Q: Which surface does this 77-residue minibinder cover on its target, an L,D-TPase catalytic domain-containing protein from Alphaproteobacteria?

Target: MPEQFIPQYVRVKDEFEPGQIIVQPRSHFLYWIEDKNKAIRYGVGVGKAGLEFTGVATIDVKKEWPTWRPTDEIIERSPKLYGKYKGNLDAMEGGPRNPLGARALYLFQNGRDTYFRIHGTTQPSSIGQSVSNGCIRMINSHVTHLYERAPIGTKVTVV

Starting binder: QDDEMELARTMMEIEILYRQLKKSGNKELLEEFEEALKELPEKIKSMSREEQIEALAEFLDRFLEKYFKNNPEYYFI

Co-folded model of the target and the binder:
């Protein structure tokens, strides 16, 4: 993983209220504003152009080792692996093969699920890339750290 | 209660700063940090879990301020 995507403390201007998340998809960075003038910067993978969320949301749901339901496209592409999930009858349990990884933070807007998530990954090489279906991917240890800092209700701004 | 998880998370944050210090080229600050880090377990072992968390946070803040003093550029959003 390129050095810039390894987590680091950065100084920020004091205009940013502590306890929020700011995502810069084009630079592939996410910032947890920990305290006045201080943030942790993480590397992220983001969605392809036209699939990404932008705007302001809140984290209303958090899950450790979330379940995952593959899309119909994924099922059709790999029926031996994912055929049993056809028809929304089942979901993959959390674990090392689950593409949502170790944690998921669910973005809501005006009380409604946006279907966008900040989550872990099984593909760390996607960090710094714009290849996902719209969600924000993080290294599992990085999202685990963010998860423990960001309570339910945390504001998330995707710029 | 996840005080043990909070200790582990704070240790991860200390590791983040340690990596930054190693990259910074400031050998004096790095040596000061490493010496203080070696002494830290003994200093806090008799403290309550809550006091240990606070001590680790104070340790981190102290060295972050020293680090930022030597790297004054803003990393803004």

A: Its first and third helices lie across the target strand around Y9, the first also reaching the target helix bearing H145, E148 and R149. Its tail runs beside target V10, R11 and V12. Every structure and effect on binding described here comes from computation, not experiment. Each candidate alters the template, meaning the best design so far.

Q: In the first helix, R9 pairs with target E148, and Q20 hydrogen-bonds to the backbone of target Y9. In the tail, Y74 and Y75 cover target V10 to V12. What happens when the binder carries R9H, Q20V, Y74M and Y75V?

A: Predicted binding deteriorates sharply, and no reliable placement emerges. Valine cannot make the glutamine's side-chain hydrogen bond, which may contribute, but the four changes cannot be separated.

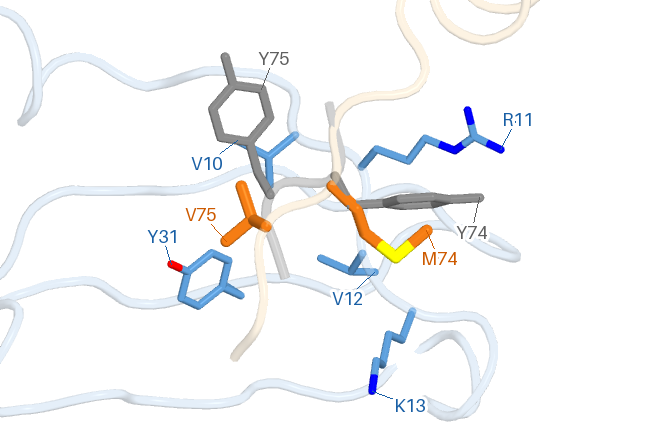
Y75V and Y74M near target V10, R11 and V12, with old side chains gray, new ones orange and target residues blue. Here and below, any dashes link polar atoms that lie close in one sampled model; the text counts only contacts that most of the models share.

Q: Binder M12 touches target H145, R19 touches target I6, and the third helix's L60 and L64 rest against target Y9. Does combining M12N, R19M, L60F and L64Q improve or worsen binding?

A: It greatly worsens predicted binding, leaving the binder's position uncertain. Turning two hydrophobic contacts polar may be costly, though no single change can be blamed.

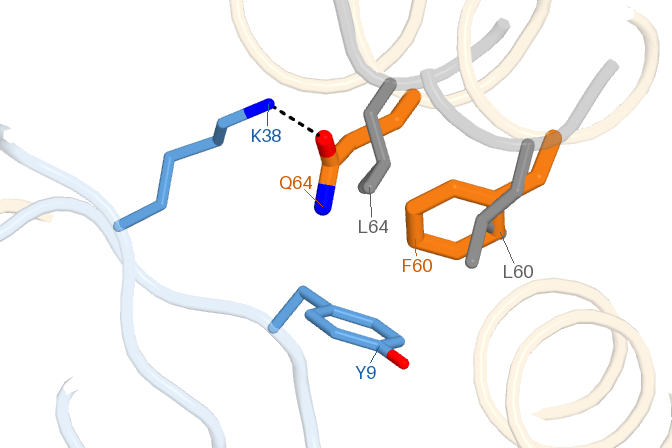
L64Q and L60F beside target Y9 and K38.

Q: The next candidate has M5K, M12Y, L64Q and F68W. Binder M5, M12 and L64 meet target E148, H145 and Y9 respectively, while F68 spans target Y9 to R11. Is this likely to be harmful?

A: Yes, harm is predicted, and the complex is too uncertain to read contacts from. L64Q recurs from the previous candidate, but again in company.

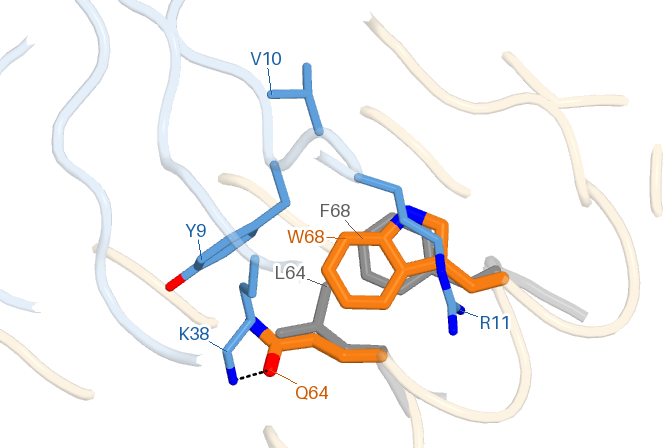
F68W and L64Q near target Y9, V10, R11 and K38.

Q: Does F68K alone, replacing that third-helix ring over target Y9, V10 and R11, leave the target bound more firmly than the template does?

A: No, it is modelled as far less firmly bound, with no dependable arrangement. Lysine gives up the ring's packing and brings positive charge near target R11 and K38, a plausibly damaging combination.

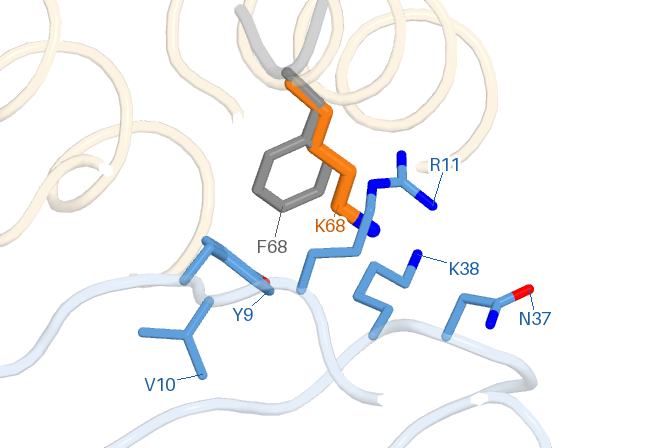
F68K laid onto the earlier design's pose, near target Y9, R11 and K38.

Q: Binder L64 leans on target Y9. Would you classify binding with L64K as increased, decreased or unchanged?

A: About unchanged in the prediction, so the starting design remains the template. The lysine still touches target Y9, presumably through its carbon chain, and forms a salt bridge with target E34. Binder E65 gains a bridge to target K38 while L60 leaves target Y9, so gains and losses may cancel.

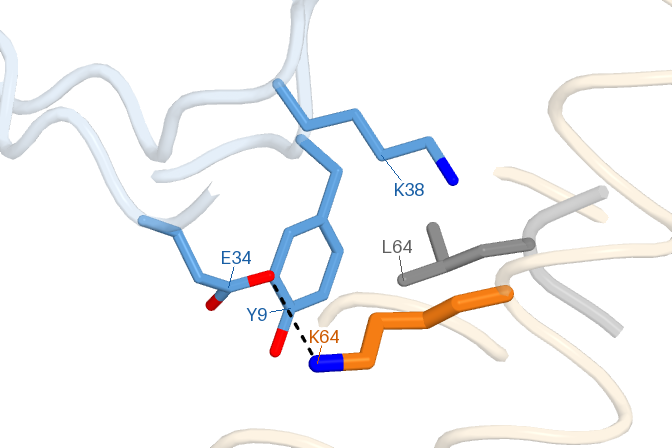
L64K with target Y9, E34 and K38.

Q: In the binder's tail, F76 only grazes target R11, V12 and Y31. What happens with F76D?

A: Predicted binding improves, and this becomes the template. The aspartate sits against target V10, hydrogen-bonds to target Y31 and forms a salt bridge with target R41, while its backbone pairs with that of target R11. Binder Y75 shifts onto target R11, V12 and K13 as Y74 withdraws. The gain may come from reseating the tail along the strand, not necessarily from the charge itself.

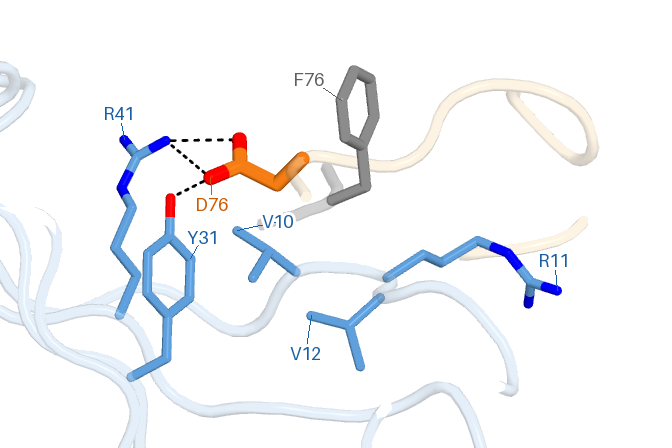
F76D among target V10, R11, Y31 and R41.

Q: Binder E13, in the first helix, hydrogen-bonds to target H145 and pairs with target R149, but lies near the target's acidic E34. Does E13K improve or worsen binding?

A: It is predicted to worsen it. Lysine pairs with target E34, but loses the hydrogen bond and faces like charge at target R149. Binder M5 and R9 also lose contacts with that target helix, suggesting that the original partners are worth more than the new one.

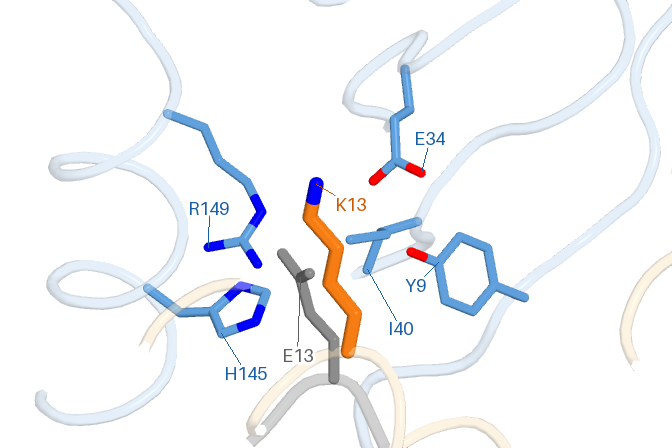
E13K near target E34, H145 and R149.

Q: Binder Q20 and L64 contact target Y9, while K23 and D61 form salt bridges with target E3 and K38. Are Q20A, K23R, D61Q and L64I together likely to be harmful?

A: Yes, severely so in the prediction, which finds no convincing fit. Losing the glutamine's hydrogen bond and the aspartate's charge could both matter, but neither is isolated.

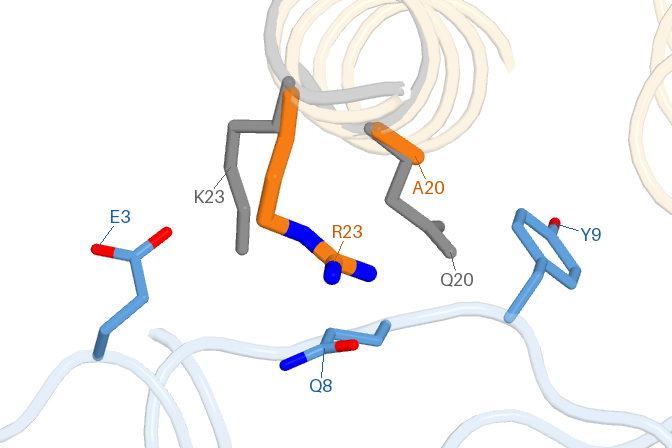
K23R and Q20A laid onto the earlier design's pose, by target E3, Q8 and Y9.

Q: Binder I16 nestles against target P7, Q8 and Y9. Does I16V hold the target more firmly?

A: No, less firmly, as modelled. Valine reaches the same three residues but has one carbon fewer, so it probably fills the space less completely.

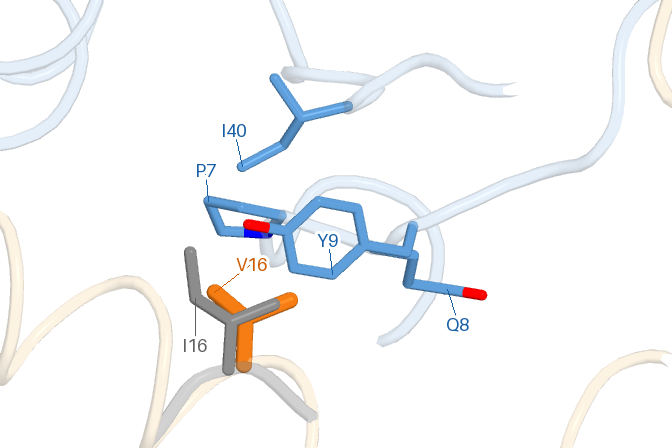
I16V against target P7, Q8, Y9 and I40.

Q: Another candidate combines I16V at that spot with D61S, F68L and Y74L. Binder D61 pairs with target K38, F68 covers target Y9 to R11 and K38, and Y74 brushes target R11. How would you classify the effect?

A: Predicted binding is greatly decreased. Serine makes no lasting contact, binder L68 keeps only target K38, and binder E13 and L60 come off target Y9. Positions 16 and 74 keep their contacts. Thinner packing around target Y9 plausibly adds to the cost of the valine.

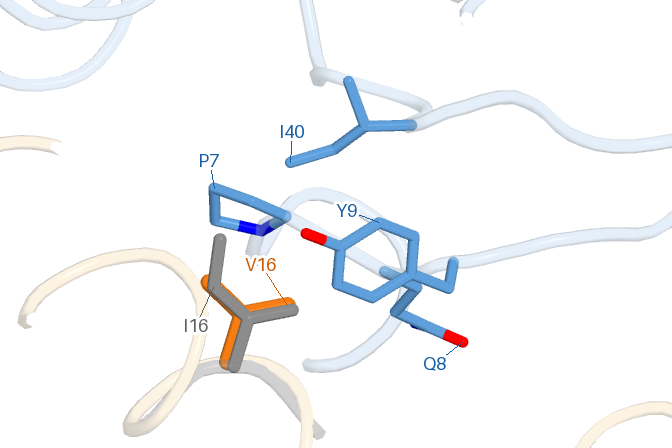
I16V, one of this candidate's changes, near target P7, Q8 and Y9.

Q: Binder Y67, in the third helix, has no persistent contact with the target. What happens with Y67I?

A: Binding is expected to deteriorate. Isoleucine makes no lasting contact either, yet binder L60 and F68 both lose target Y9. The tyrosine may help position the residues that do touch the target.

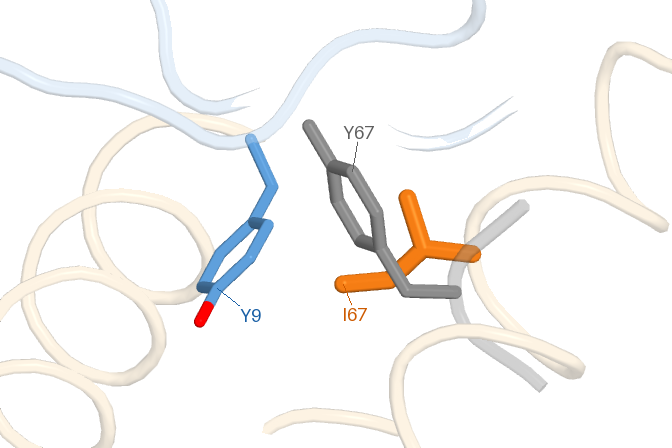
Y67I with target Y9.

Q: Back in the first helix, M12 lies on target H145. Can you tell me whether M12F improves or worsens binding?

A: It improves predicted binding and joins F76D in the template. Phenylalanine contacts both H142 and H145 of the target, so a broad, rigid ring probably covers these histidines better than flexible methionine. The earlier tyrosine here came with three other changes and says little about rings.

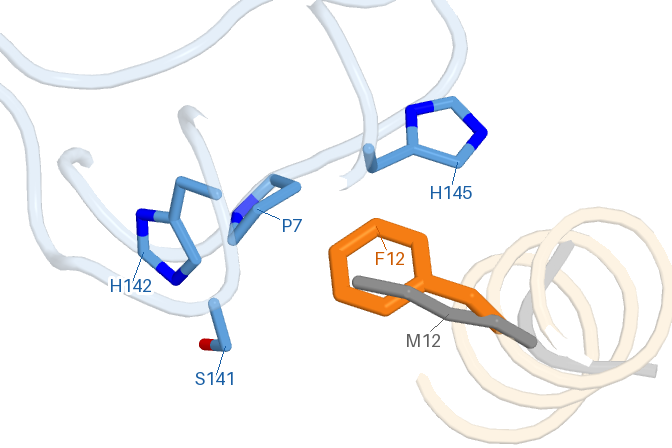
M12F near target P7, S141, H142 and H145.

Q: Binder I16 now touches target P7, Q8, Y9 and I40. Is I16F likely to be harmful?

A: Yes, a large loss is predicted. The ring keeps only target P7. Since valine also falls short, this site appears to select for size and shape, with phenylalanine too bulky to settle in.

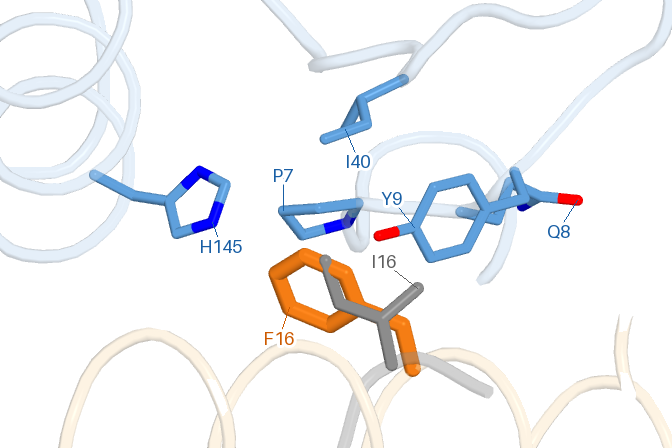
I16F beside target P7, Q8, Y9 and I40.

Q: Binder E6 has no stable partner, R9 lies against target H145, E148 and R149, Y74 skims target R11, and I77 contacts target V12, F16, I22 and Y31. Do E6Q, R9A, Y74V and I77L together give a firmer hold?

A: Yes, a firmer hold is predicted, and all four enter the template. Leucine keeps the isoleucine's contacts and adds target Q24. Alanine still touches target E148 and removes a positive charge beside target R149, which now hydrogen-bonds to binder T10. Binder Q6 and V74 make only glancing contact. Less repulsion and a better tail fit are both plausible, but the credit cannot be divided.

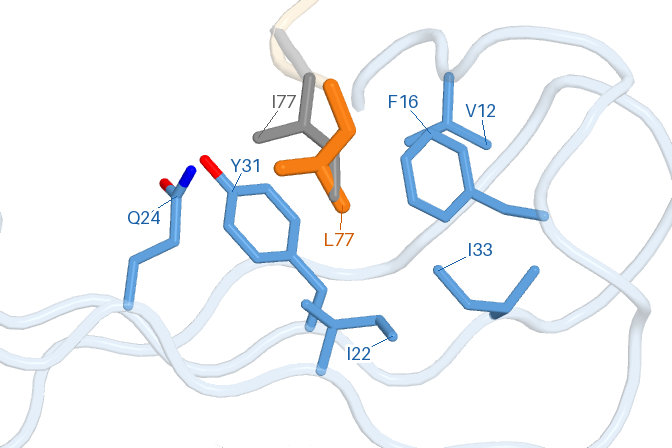
I77L among target V12, F16, I22, Q24 and Y31.

Q: Binder L17 scarcely reaches target Y9, Q20 and L64 lie against it, and L77 occupies that hydrophobic patch around target I22. How would you classify L17I, Q20M, L64D and L77F together?

A: Computed binding is sharply decreased, with no trustworthy placement. Methionine cannot reproduce the glutamine's hydrogen bond, aspartate may repel target E34, and phenylalanine may crowd the patch. Any of these could contribute.

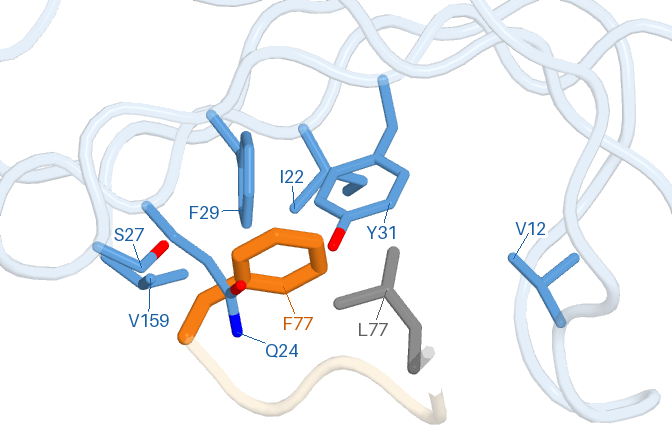
L77F laid onto the earlier design's pose, near target V12, I22, Q24 and Y31.

Q: Binder M5 touches target E148, K23 pairs with target E3, F68 covers target Y9 to R11, and D76 pairs with target R41. What happens with M5H, K23H, F68E and D76K?

A: Predicted binding stays about level, and the template is kept. Binder H5 retains target E148, H23 hardly reaches target E3, and E68 touches only target R11. Binder K76 faces like charge at target R41, yet preserves backbone hydrogen bonds to target R11 and Y31, which may keep the tail seated. Glutamate may suit the basic surroundings of position 68 better than lysine does. Still, the contacts do not explain why so many losses cost so little.

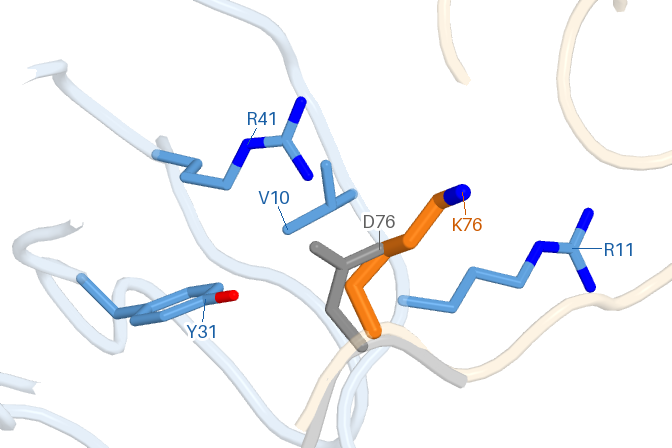
D76K with target V10, R11, Y31 and R41.

Q: Q1, at the binder's N-terminus, makes no sustained target contact. Does Q1S improve or worsen binding?

A: Neither; it looks neutral in the prediction and is not carried forward. Serine also stays clear of the target.

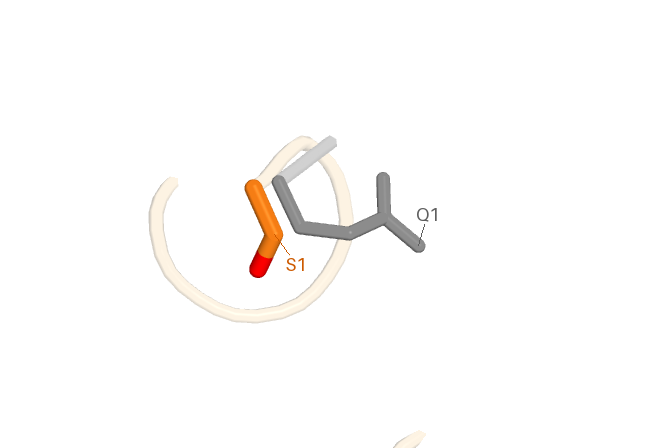
Q1S, with no target residue close enough to be drawn.

Q: Which design comes out best overall?

A: The one carrying E6Q, R9A, M12F, Y74V, F76D and I77L. Its predicted binding is far better than the starting design's, and its interface is modelled with confidence.

Final binder: QDDEMQLAATMFEIEILYRQLKKSGNKELLEEFEEALKELPEKIKSMSREEQIEALAEFLDRFLEKYFKNNPEVYDL

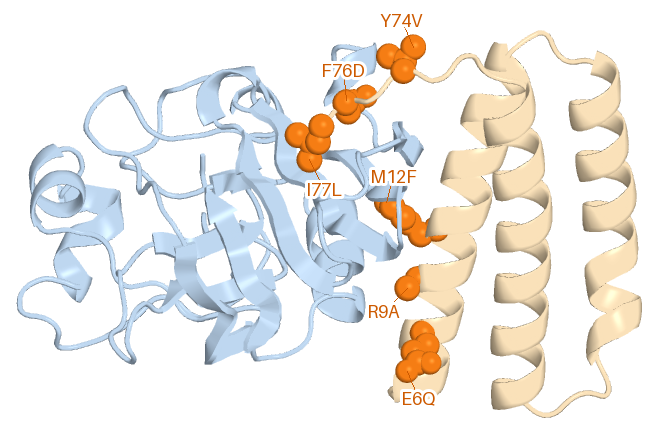
The whole final complex, with the target pale blue, the binder pale orange and side chains that differ from the start as orange spheres.

Q: What does this target want from a binder?

A: In the first helix, the predictions favor phenylalanine at 12 over target H142 and H145, glutamate at 13 for target H145 and R149, and isoleucine at 16 against target P7 to Y9. Glutamine at 20 looks worth keeping for its hydrogen bond, though it is never changed alone.

In the third helix, they favor packing around target Y9 from L60, L64 and F68, apparently supported by Y67, with lysine tolerated at 64. In the tail, they favor a residue at 76 that allows backbone pairing with target R11, as aspartate does, and an aliphatic side chain at 77 for the patch around target I22.

They argue against lysine at binder positions 13 or 68, a smaller or much bulkier residue at 16, and assuming that a residue is free to change because it does not touch the target.